A tyrosine on a strand near the C-terminus of the target, a CHAP domain-containing protein from Enterobacterales, lies at the heart of the site considered here, among neighboring strands, loops and helices. The binder is a nanobody, numbered sequentially along its chain. All structures and outcomes are computed from models of the interface, not measured.

Target: MAWDKHKAVEYARIHAGNSSQKRCAHFVSEAIRHGGAHIHNTPHAKDMASNLYAAGFRPVFGEPREGDIAVIQPIAGHPSGHTSIYDGHGTWYSDFKQYSMYPGAAWRNARPAYQLYRQD

Starting nanobody: QVQLVESGGGLVRTGGSLRLSCAASGSSSGLGQVKWYRQAPGLQREWIATINNALGNGYASSVEGRFTGSRENEETVYLYLNNLEPEDTAVYYCEVYSFLERRSYWGQGTQVTVSS

The two are predicted to dock like this:
């Protein structure tokens, strides 16, 4: 076992704010580290895939599960992309609380590419 | 290196149906989100569908209600084309973005021809 996803999700739940502060990559990386996985920071969410691989995460293609990390391509007005951690019960945490993986209407309308990452 | 292959195109009468497939091979361990495009002669390539794992599919208004996508497994996605019209005649392409490689992969395309 390389990490404790429950601790990571709990960190994210406690520390997520009410609105975006444009720090989602740093925030999610901190949550992952609180779960005990060694992940390096990256300035942009869209670029997190290699750091997730190095930390032991791998892509998954099924239903989301607790501790899954979403990485989402940029859309207009959001050039860094987006990232969040799933709590297993319908809530996604970035630097703010989200009730869907796509964090708002602009994302849901654009439907940018995404990938989920998991480490058990 | 990912390779994508579309198949299932062909000649069909107006009102007919076809099933297109997008299949991955090579070093990829699976397909994430798959986008379908088409290009008719003399026109620009047009997005028509996005096939997701967890969020439901999206469709362009020109095909909504007639085209339906589904995932067979991690390597294969289908696009069902129903109630085809001559205006649907085009080369159909699938596209997948690789976050690790930071690039898109495209298939070579499959021709769909709808006759009156």
């Amino acid at each position: 076992m390389a990490w404790d996803k429950h601790k990571a999700v709990e960190y994210a739940r406690i520390h997520a704010g009410n609105s975006s502060q444009k720090r989602c990559a740093h925030f999610v990386s901190e949550a992952i580290r609180h779960g005990g996985a060694h992940i390096h920071n990256t300035p942009h969410a869209k670029d997190m895939a290699s750091n997730l691989y190095a930390a032991g995460f791998r892509p998954v293609f099924g239903e989301p599960r607790e501790g899954d990390i979403a990485v989402i391509q940029p859309i207009a007005g959001h050039p860094s992309g987006h990232t969040s951690i799933y709590d297993g019960h319908g809530t996604w945490y970035s630097d703010f609380k989200q009730y869907s993986m796509y964090p708002g209407a602009a994302w849901r309308n654009a439907r940018p590419a995404y990938q989920l990452y998991r480490q058990d | 290196q990912v390779q994508l292959v579309e198949s299932g195109g062909g000649l069909v009468r107006t009102g007919g149906s076809l099933r297109l497939s997008c299949a991955a091979s090579g070093s990829s361990s699976g397909l994430g989100q798959v986008k379908w495009y088409r290009q008719a002669p003399g026109l620009q390539r047009e997005w028509i569908a996005t096939i997701n794992n967890a969020l439901g599919n999206g469709y362009a208004s020109s095909v909504e209600g007639r085209f339906t996508g589904s995932r067979e497994n991690e390597e294969t996605v289908y696009l069902y084309l129903n109630n085809l019209e001559p205006e649907d005649t085009a080369v159909y392409y699938c596209e997948v973005y690789s976050f690790l490689e930071r690039r898109s992969y495209w298939g070579q395309g499959t021709q769909v021809t709808v006759s009156s």

Initially, the binder's Gln33 (CDR1), Asn52 and Leu55 (CDR2) and Phe99 (CDR3) surround that tyrosine, Tyr114. Each mutant is built from and compared with the running best. Replacements are always in the nanobody, and their contact partners are target residues.

## Ser104Tyr

Ser104, in CDR3, has no steady contact with the target. With tyrosine there, predicted binding is essentially unchanged, and the starting design stays. The ring only grazes Gln73, while the binder's Gln33 loses contacts with Pro112 and Ala113.

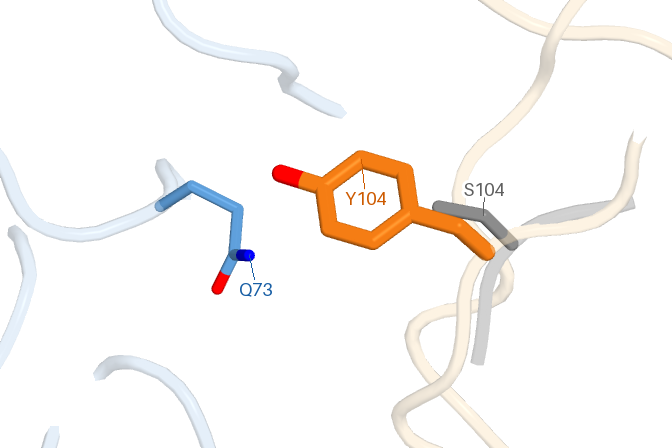
Ser104Tyr beside target Gln73, with the old side chain gray, the new one orange and target residues blue. In every panel, a dashed line is a polar contact in that particular model; the description keeps to bonds found in a majority of the models.

## Gly32Ser

Gly32, in CDR1, brushes Phe61 and Gln115. The calculation is indifferent to serine, which is not retained. It packs against and hydrogen-bonds to Gln115, but the binder's Leu100 leaves Tyr53, perhaps offsetting the gain.

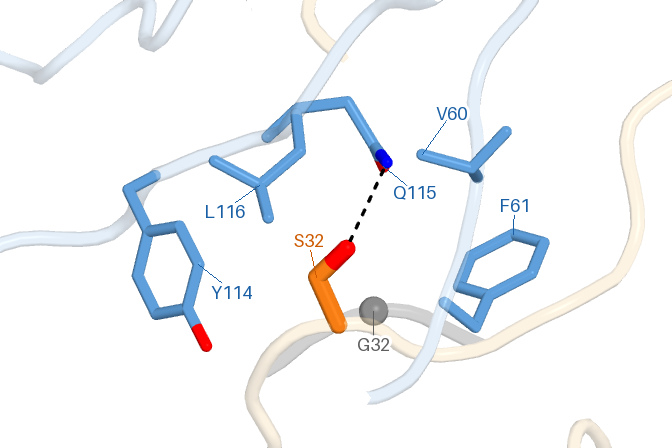
Gly32Ser with target Phe61, Tyr114 and Gln115.

## Ser29Arg and Tyr97Arg

Ser29 (CDR1) lightly touches Pro59 and Phe61, while Tyr97 (CDR3) packs against Gln73 and hydrogen-bonds to it. The double arginine mutant is predicted to bind far worse. It has no reliable pose. Losing the tyrosine's contacts is a plausible cause, but the replacements cannot be separated.

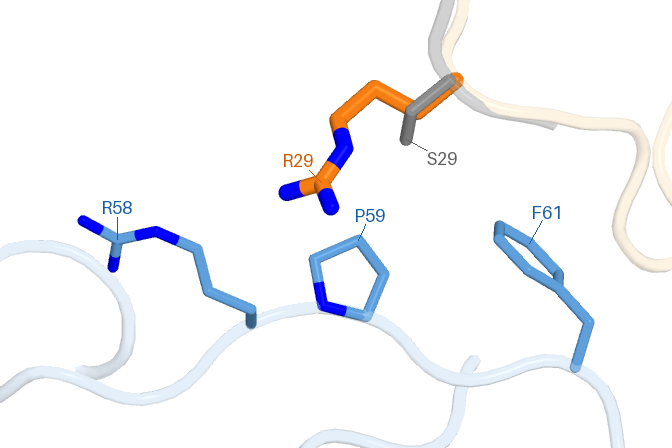
Ser29Arg, overlaid on the earlier pose, near target Arg58, Pro59 and Phe61.

## Arg102Lys

Arg102, in CDR3, rests against Asp47 and forms a salt bridge with it. Lysine leaves the modelled interface about as good, so arginine stays. Both interactions survive, suggesting that either positive side chain suits this carboxylate.

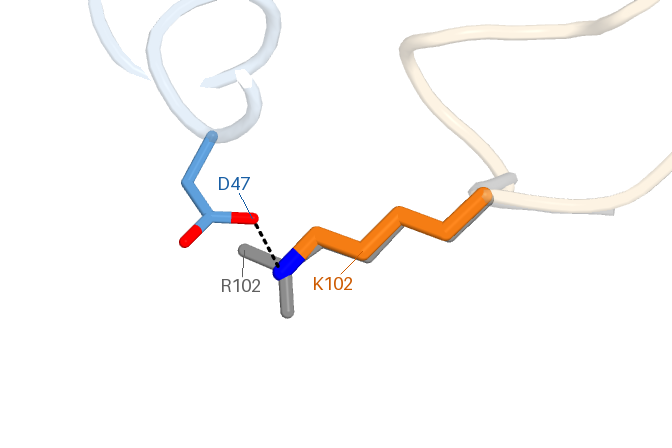
Arg102Lys with target Asp47.

## Gly58Leu

Gly58, in CDR2, is in marginal contact with Arg111. Leucine is neither favored nor disfavored, and is set aside. It packs against Arg111, but the binder's Leu55 loses Met101, a possibly even trade.

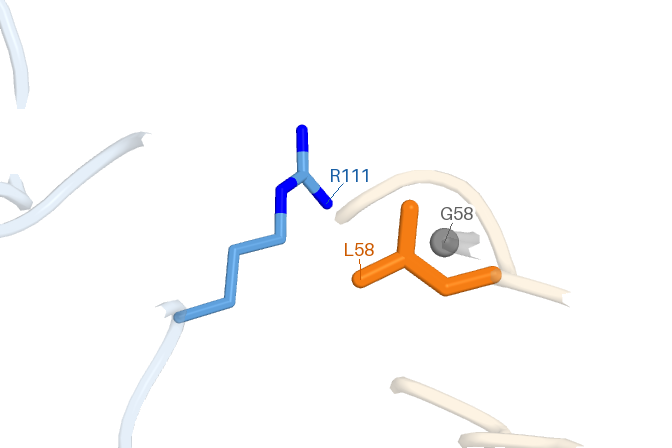
Gly58Leu with target Arg111.

## Leu31Tyr

Leu31, in CDR1, only skims Phe61. The tyrosine mutant is expected to bind about as well, and leucine remains. The ring merely brushes Phe61 and Gln115, so its extra bulk apparently finds little use.

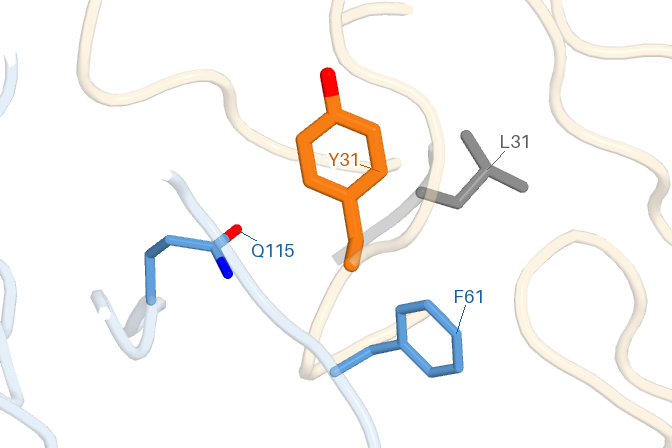
Leu31Tyr near target Phe61 and Gln115.

## Ser29Gly

This replacement removes the side chain of Ser29, which grazes Pro59 and Phe61. The model registers no real difference, and the starting design remains the running best. Glycine keeps those faint contacts, although the binder's Gln33 loses hydrogen bonds to Tyr102 and the Pro112 backbone.

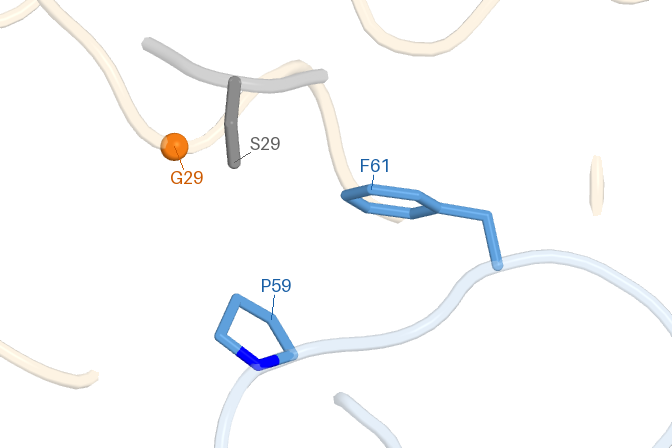
Ser29Gly near target Pro59 and Phe61.

## Asn53Ser

Asn53, in CDR2, packs against Phe61 and hydrogen-bonds to its backbone, while its own backbone bonds to Tyr114. The serine mutant is predicted to bind better and becomes the running best. Serine itself only brushes Phe61, Gly62 and Tyr114. However, the binder's Ala54 now packs against Tyr114, and Tyr97 meets Ala113 as Gln33 leaves it. A smaller side chain may let the neighboring loops settle more comfortably.

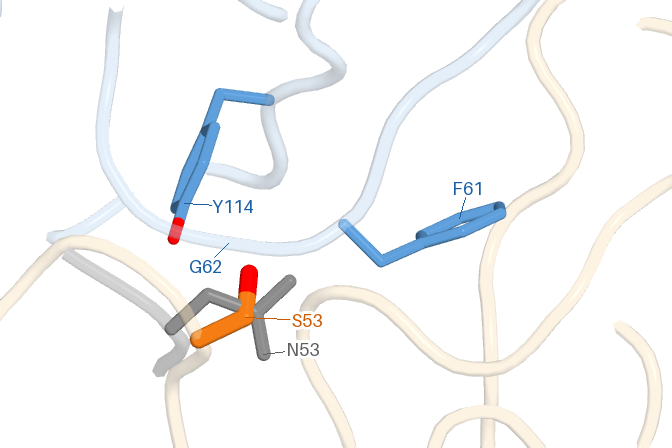
Asn53Ser with target Phe61, Gly62 and Tyr114.

## Gly30Val

Gly30, in CDR1, has only glancing contact with Phe61. With valine, the modelled interface deteriorates, and glycine is kept. Valine packs against Phe61, but the binder's Ala54 loses Pro64. The branched residue may restrict a loop that benefits from glycine's flexibility.

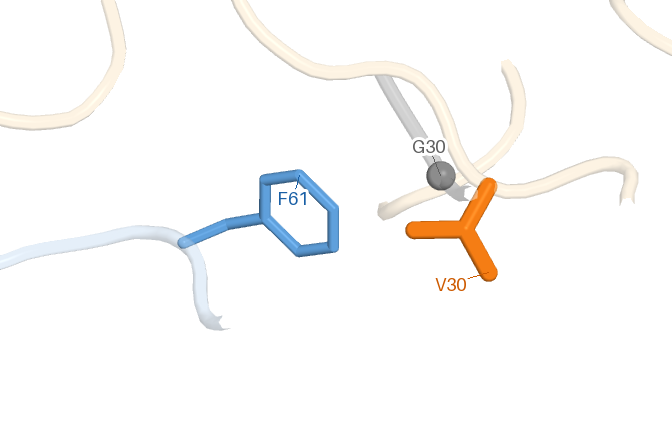
Gly30Val with target Phe61.

## Leu100Asn

Leu100, in CDR3, lies against the helical residue Ser50. Asparagine is strongly disfavored by the calculation. It barely reaches Ala49, suggesting that a shorter, polar side chain cannot reproduce leucine's nonpolar packing on the helix.

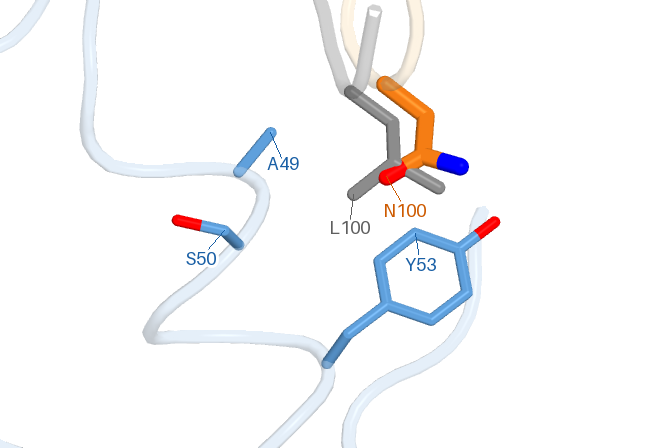
Leu100Asn beside target Ala49, Ser50 and Tyr53.

## Leu31Tyr and Leu100Asn

Here Leu31, which skims Phe61, is replaced along with Leu100, which packs against Ser50. This mutant is expected to be a much weaker binder. Tyr31 still only skims Phe61, and Asn100 has no steady partner. The binder's Gly32 gains a backbone hydrogen bond to Tyr114, while Phe99 loses Ile72. Given the single mutants, Leu100Asn is probably responsible.

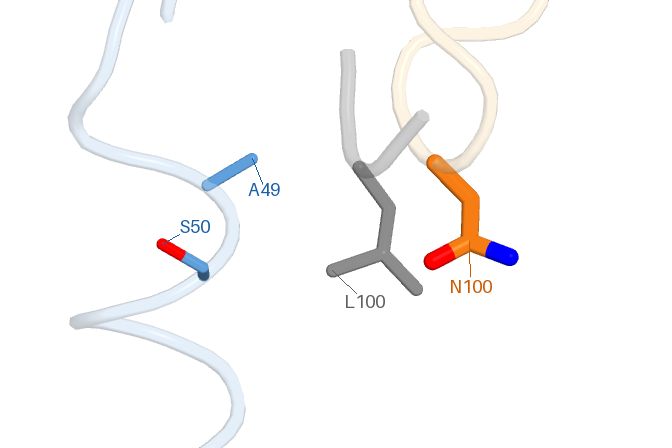
Leu100Asn in the double mutant, near target Ala49 and Ser50.

## Gly32Arg and Phe99Pro

Gly32 grazes Phe61, whereas Phe99 lies across Val71, Ile72, Gln73, Ala113, Tyr114 and Gln115. By the model, this mutant is far less likely to bind. No convincing pose emerges. Proline would remove broad aromatic packing and constrain CDR3, but arginine might also crowd the interface, and neither is tested alone.

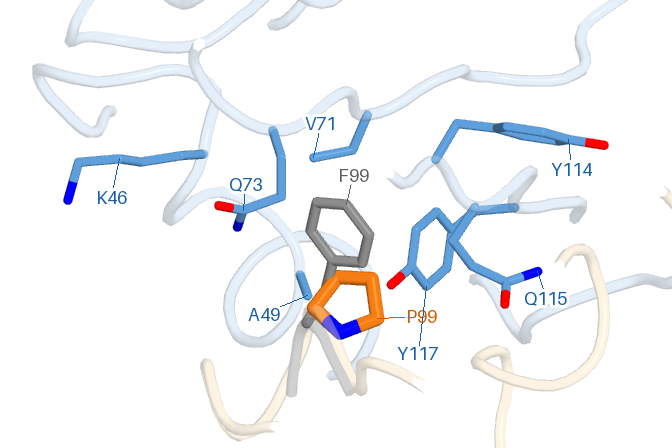
Phe99Pro, overlaid on the earlier pose, among target Val71, Gln73, Tyr114 and Gln115.

## Gly32Ser with serine at position 53

Gly32, lightly touching Phe61, is again replaced by serine, now in the design carrying Asn53Ser. The modelled interface improves, and this mutant becomes the running best. Ser32 packs against Tyr114 and Gln115, hydrogen-bonding to the former through its backbone and to the latter through its hydroxyl. The Tyr114 contacts were missing in the earlier, neutral attempt, so the benefit seems to depend on how CDR2 sits.

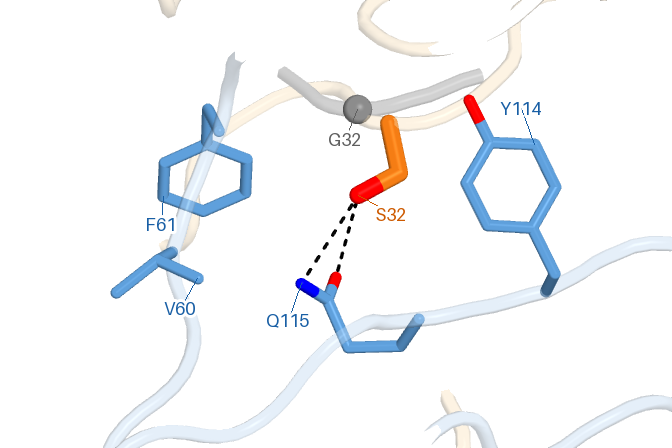
Gly32Ser with target Val60, Phe61, Tyr114 and Gln115.

## Leu31Lys and Lys35Glu

Both positions are in CDR1, where Leu31 brushes Phe61 and Lys35 hydrogen-bonds to the Arg111 backbone. Predicted binding is far worse. The nanobody adopts a different pose, with Glu35 forming a salt bridge to Arg108 and Lys31 lacking steady contact. Glutamate cannot donate a hydrogen bond to a backbone carbonyl as lysine can, though its share of the loss is uncertain.

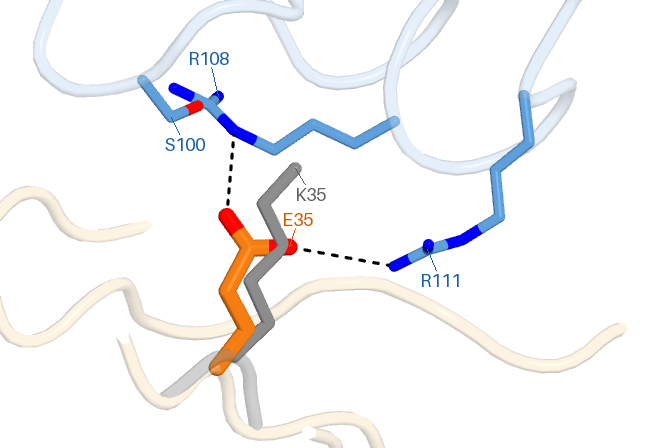
Lys35Glu with target Ser100, Arg108 and Arg111, the old binder overlaid on the new pose.

## Gly30Val and Ser53Val

Gly30 grazes Phe61, and Ser53 by now hydrogen-bonds to Tyr114 through both backbone and side chain. The calculation strongly disfavors the pair of valines. The pose cannot be assigned confidently. Gly30Val was already unfavorable alone in an earlier design, and losing the serine hydroxyl may add to the damage.

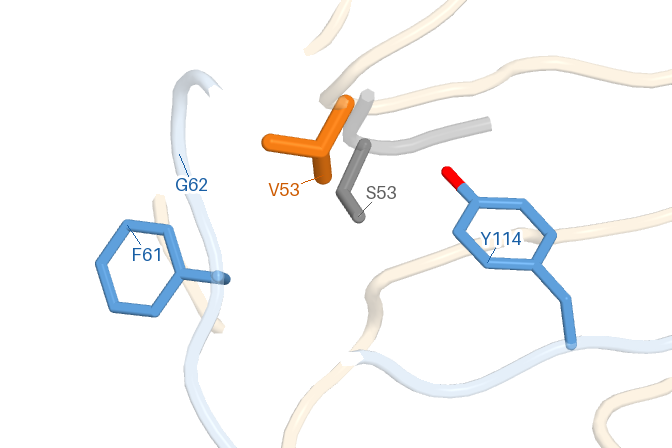
Ser53Val with target Phe61, Gly62 and Tyr114.

## Ser29Asn and Ala54Asn

Ser29 now has no steady partner, while Ala54, in CDR2, packs against Tyr114 and bonds to it through its backbone. This mutant is expected to be a stronger binder and takes over as the running best. Asn29 hydrogen-bonds to Tyr53. Asn54 keeps alanine's contacts, packs against Leu116, and adds hydrogen bonds to Tyr114 and the backbones of Val60 and Gly62. The binder's Ser53 gives up a hydrogen bond to Tyr114, and Arg102 loses packing on Asp47. Amides can both donate and accept hydrogen bonds, which plausibly suits these partners, but neither replacement can be credited alone.

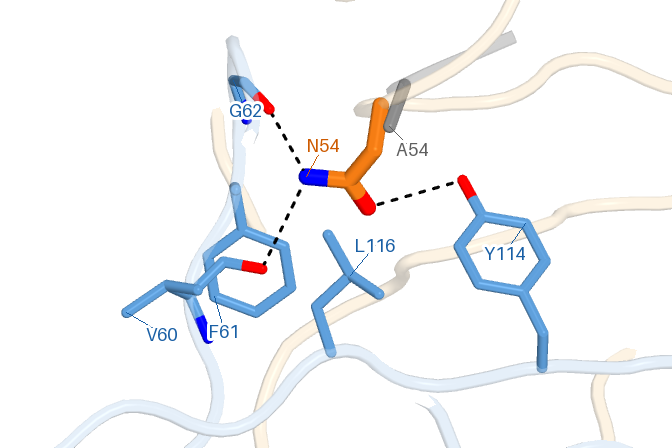
Ala54Asn with target Val60, Gly62, Tyr114 and Leu116.

## Leu31Thr

Leu31 still makes only slight contact with Phe61. The threonine mutant is predicted to bind worse, so leucine stays. Threonine brushes Phe61 and Gln115, while the binder's Gln33 loses hydrogen bonds to the Arg111 and Pro112 backbones and Asn52 leaves Tyr114. Since tyrosine was tolerated earlier, branching next to the backbone may be what disturbs the loop.

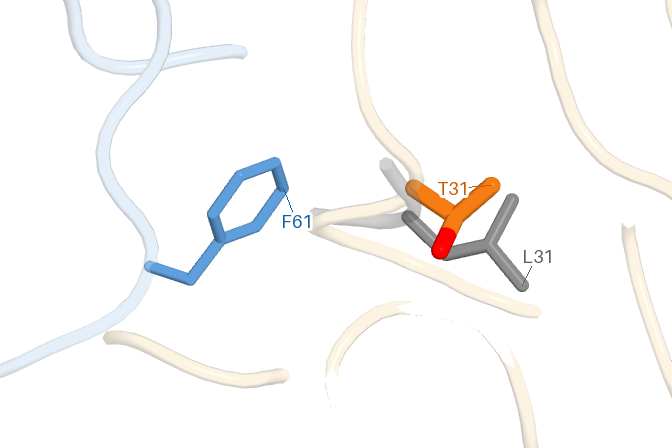
Leu31Thr beside target Phe61.

## What the target asks of a binder

The best design overall carries Ser29Asn, Gly32Ser, Asn53Ser and Ala54Asn. It is predicted to bind far better than the starting nanobody, with a confidently modelled interface.

Final nanobody: QVQLVESGGGLVRTGGSLRLSCAASGSSNGLSQVKWYRQAPGLQREWIATINSNLGNGYASSVEGRFTGSRENEETVYLYLNNLEPEDTAVYYCEVYSFLERRSYWGQGTQVTVSS

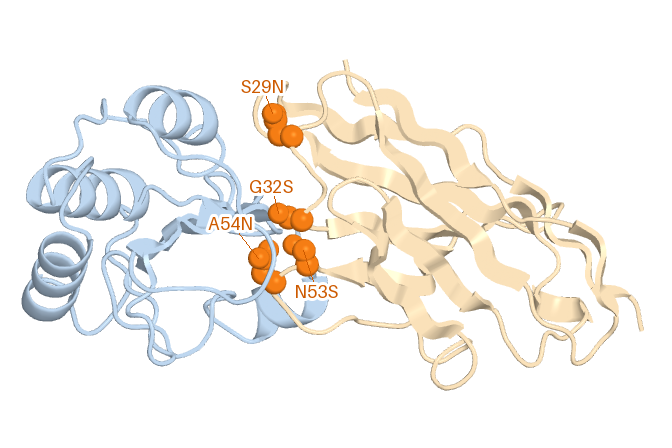
The final complex, with the target pale blue, the binder pale orange and side chains that differ from the start as orange spheres.

The predictions favor a binder that encloses the target's Tyr114 with compact polar residues and nonpolar packing. On the binder, this means serine at 32, serine rather than asparagine at 53, and Gln33, Asn52, Leu55 and Phe99 around the ring. Asparagines at 29 and 54 are favored as a pair, reaching the target's Tyr53 and the backbone around its Phe61. The best model also retains Lys35 against the Arg111 backbone, aromatic Tyr97 against Gln73, nonpolar Leu100 on the helix, and a positive residue at 102 opposite Asp47.

The calculations argue against valine at binder position 30, threonine at 31 and especially asparagine at 100. Arginines at 29 and 97, arginine at 32 with proline at 99, lysine at 31 with glutamate at 35, and valines at 30 and 53 are strongly disfavored as pairs. Extra bulk at 31, 58 or 104 brings no predicted gain. A new contact is best judged by what its neighbors gain or lose, and a neutral replacement may deserve another look once the surrounding loops have changed.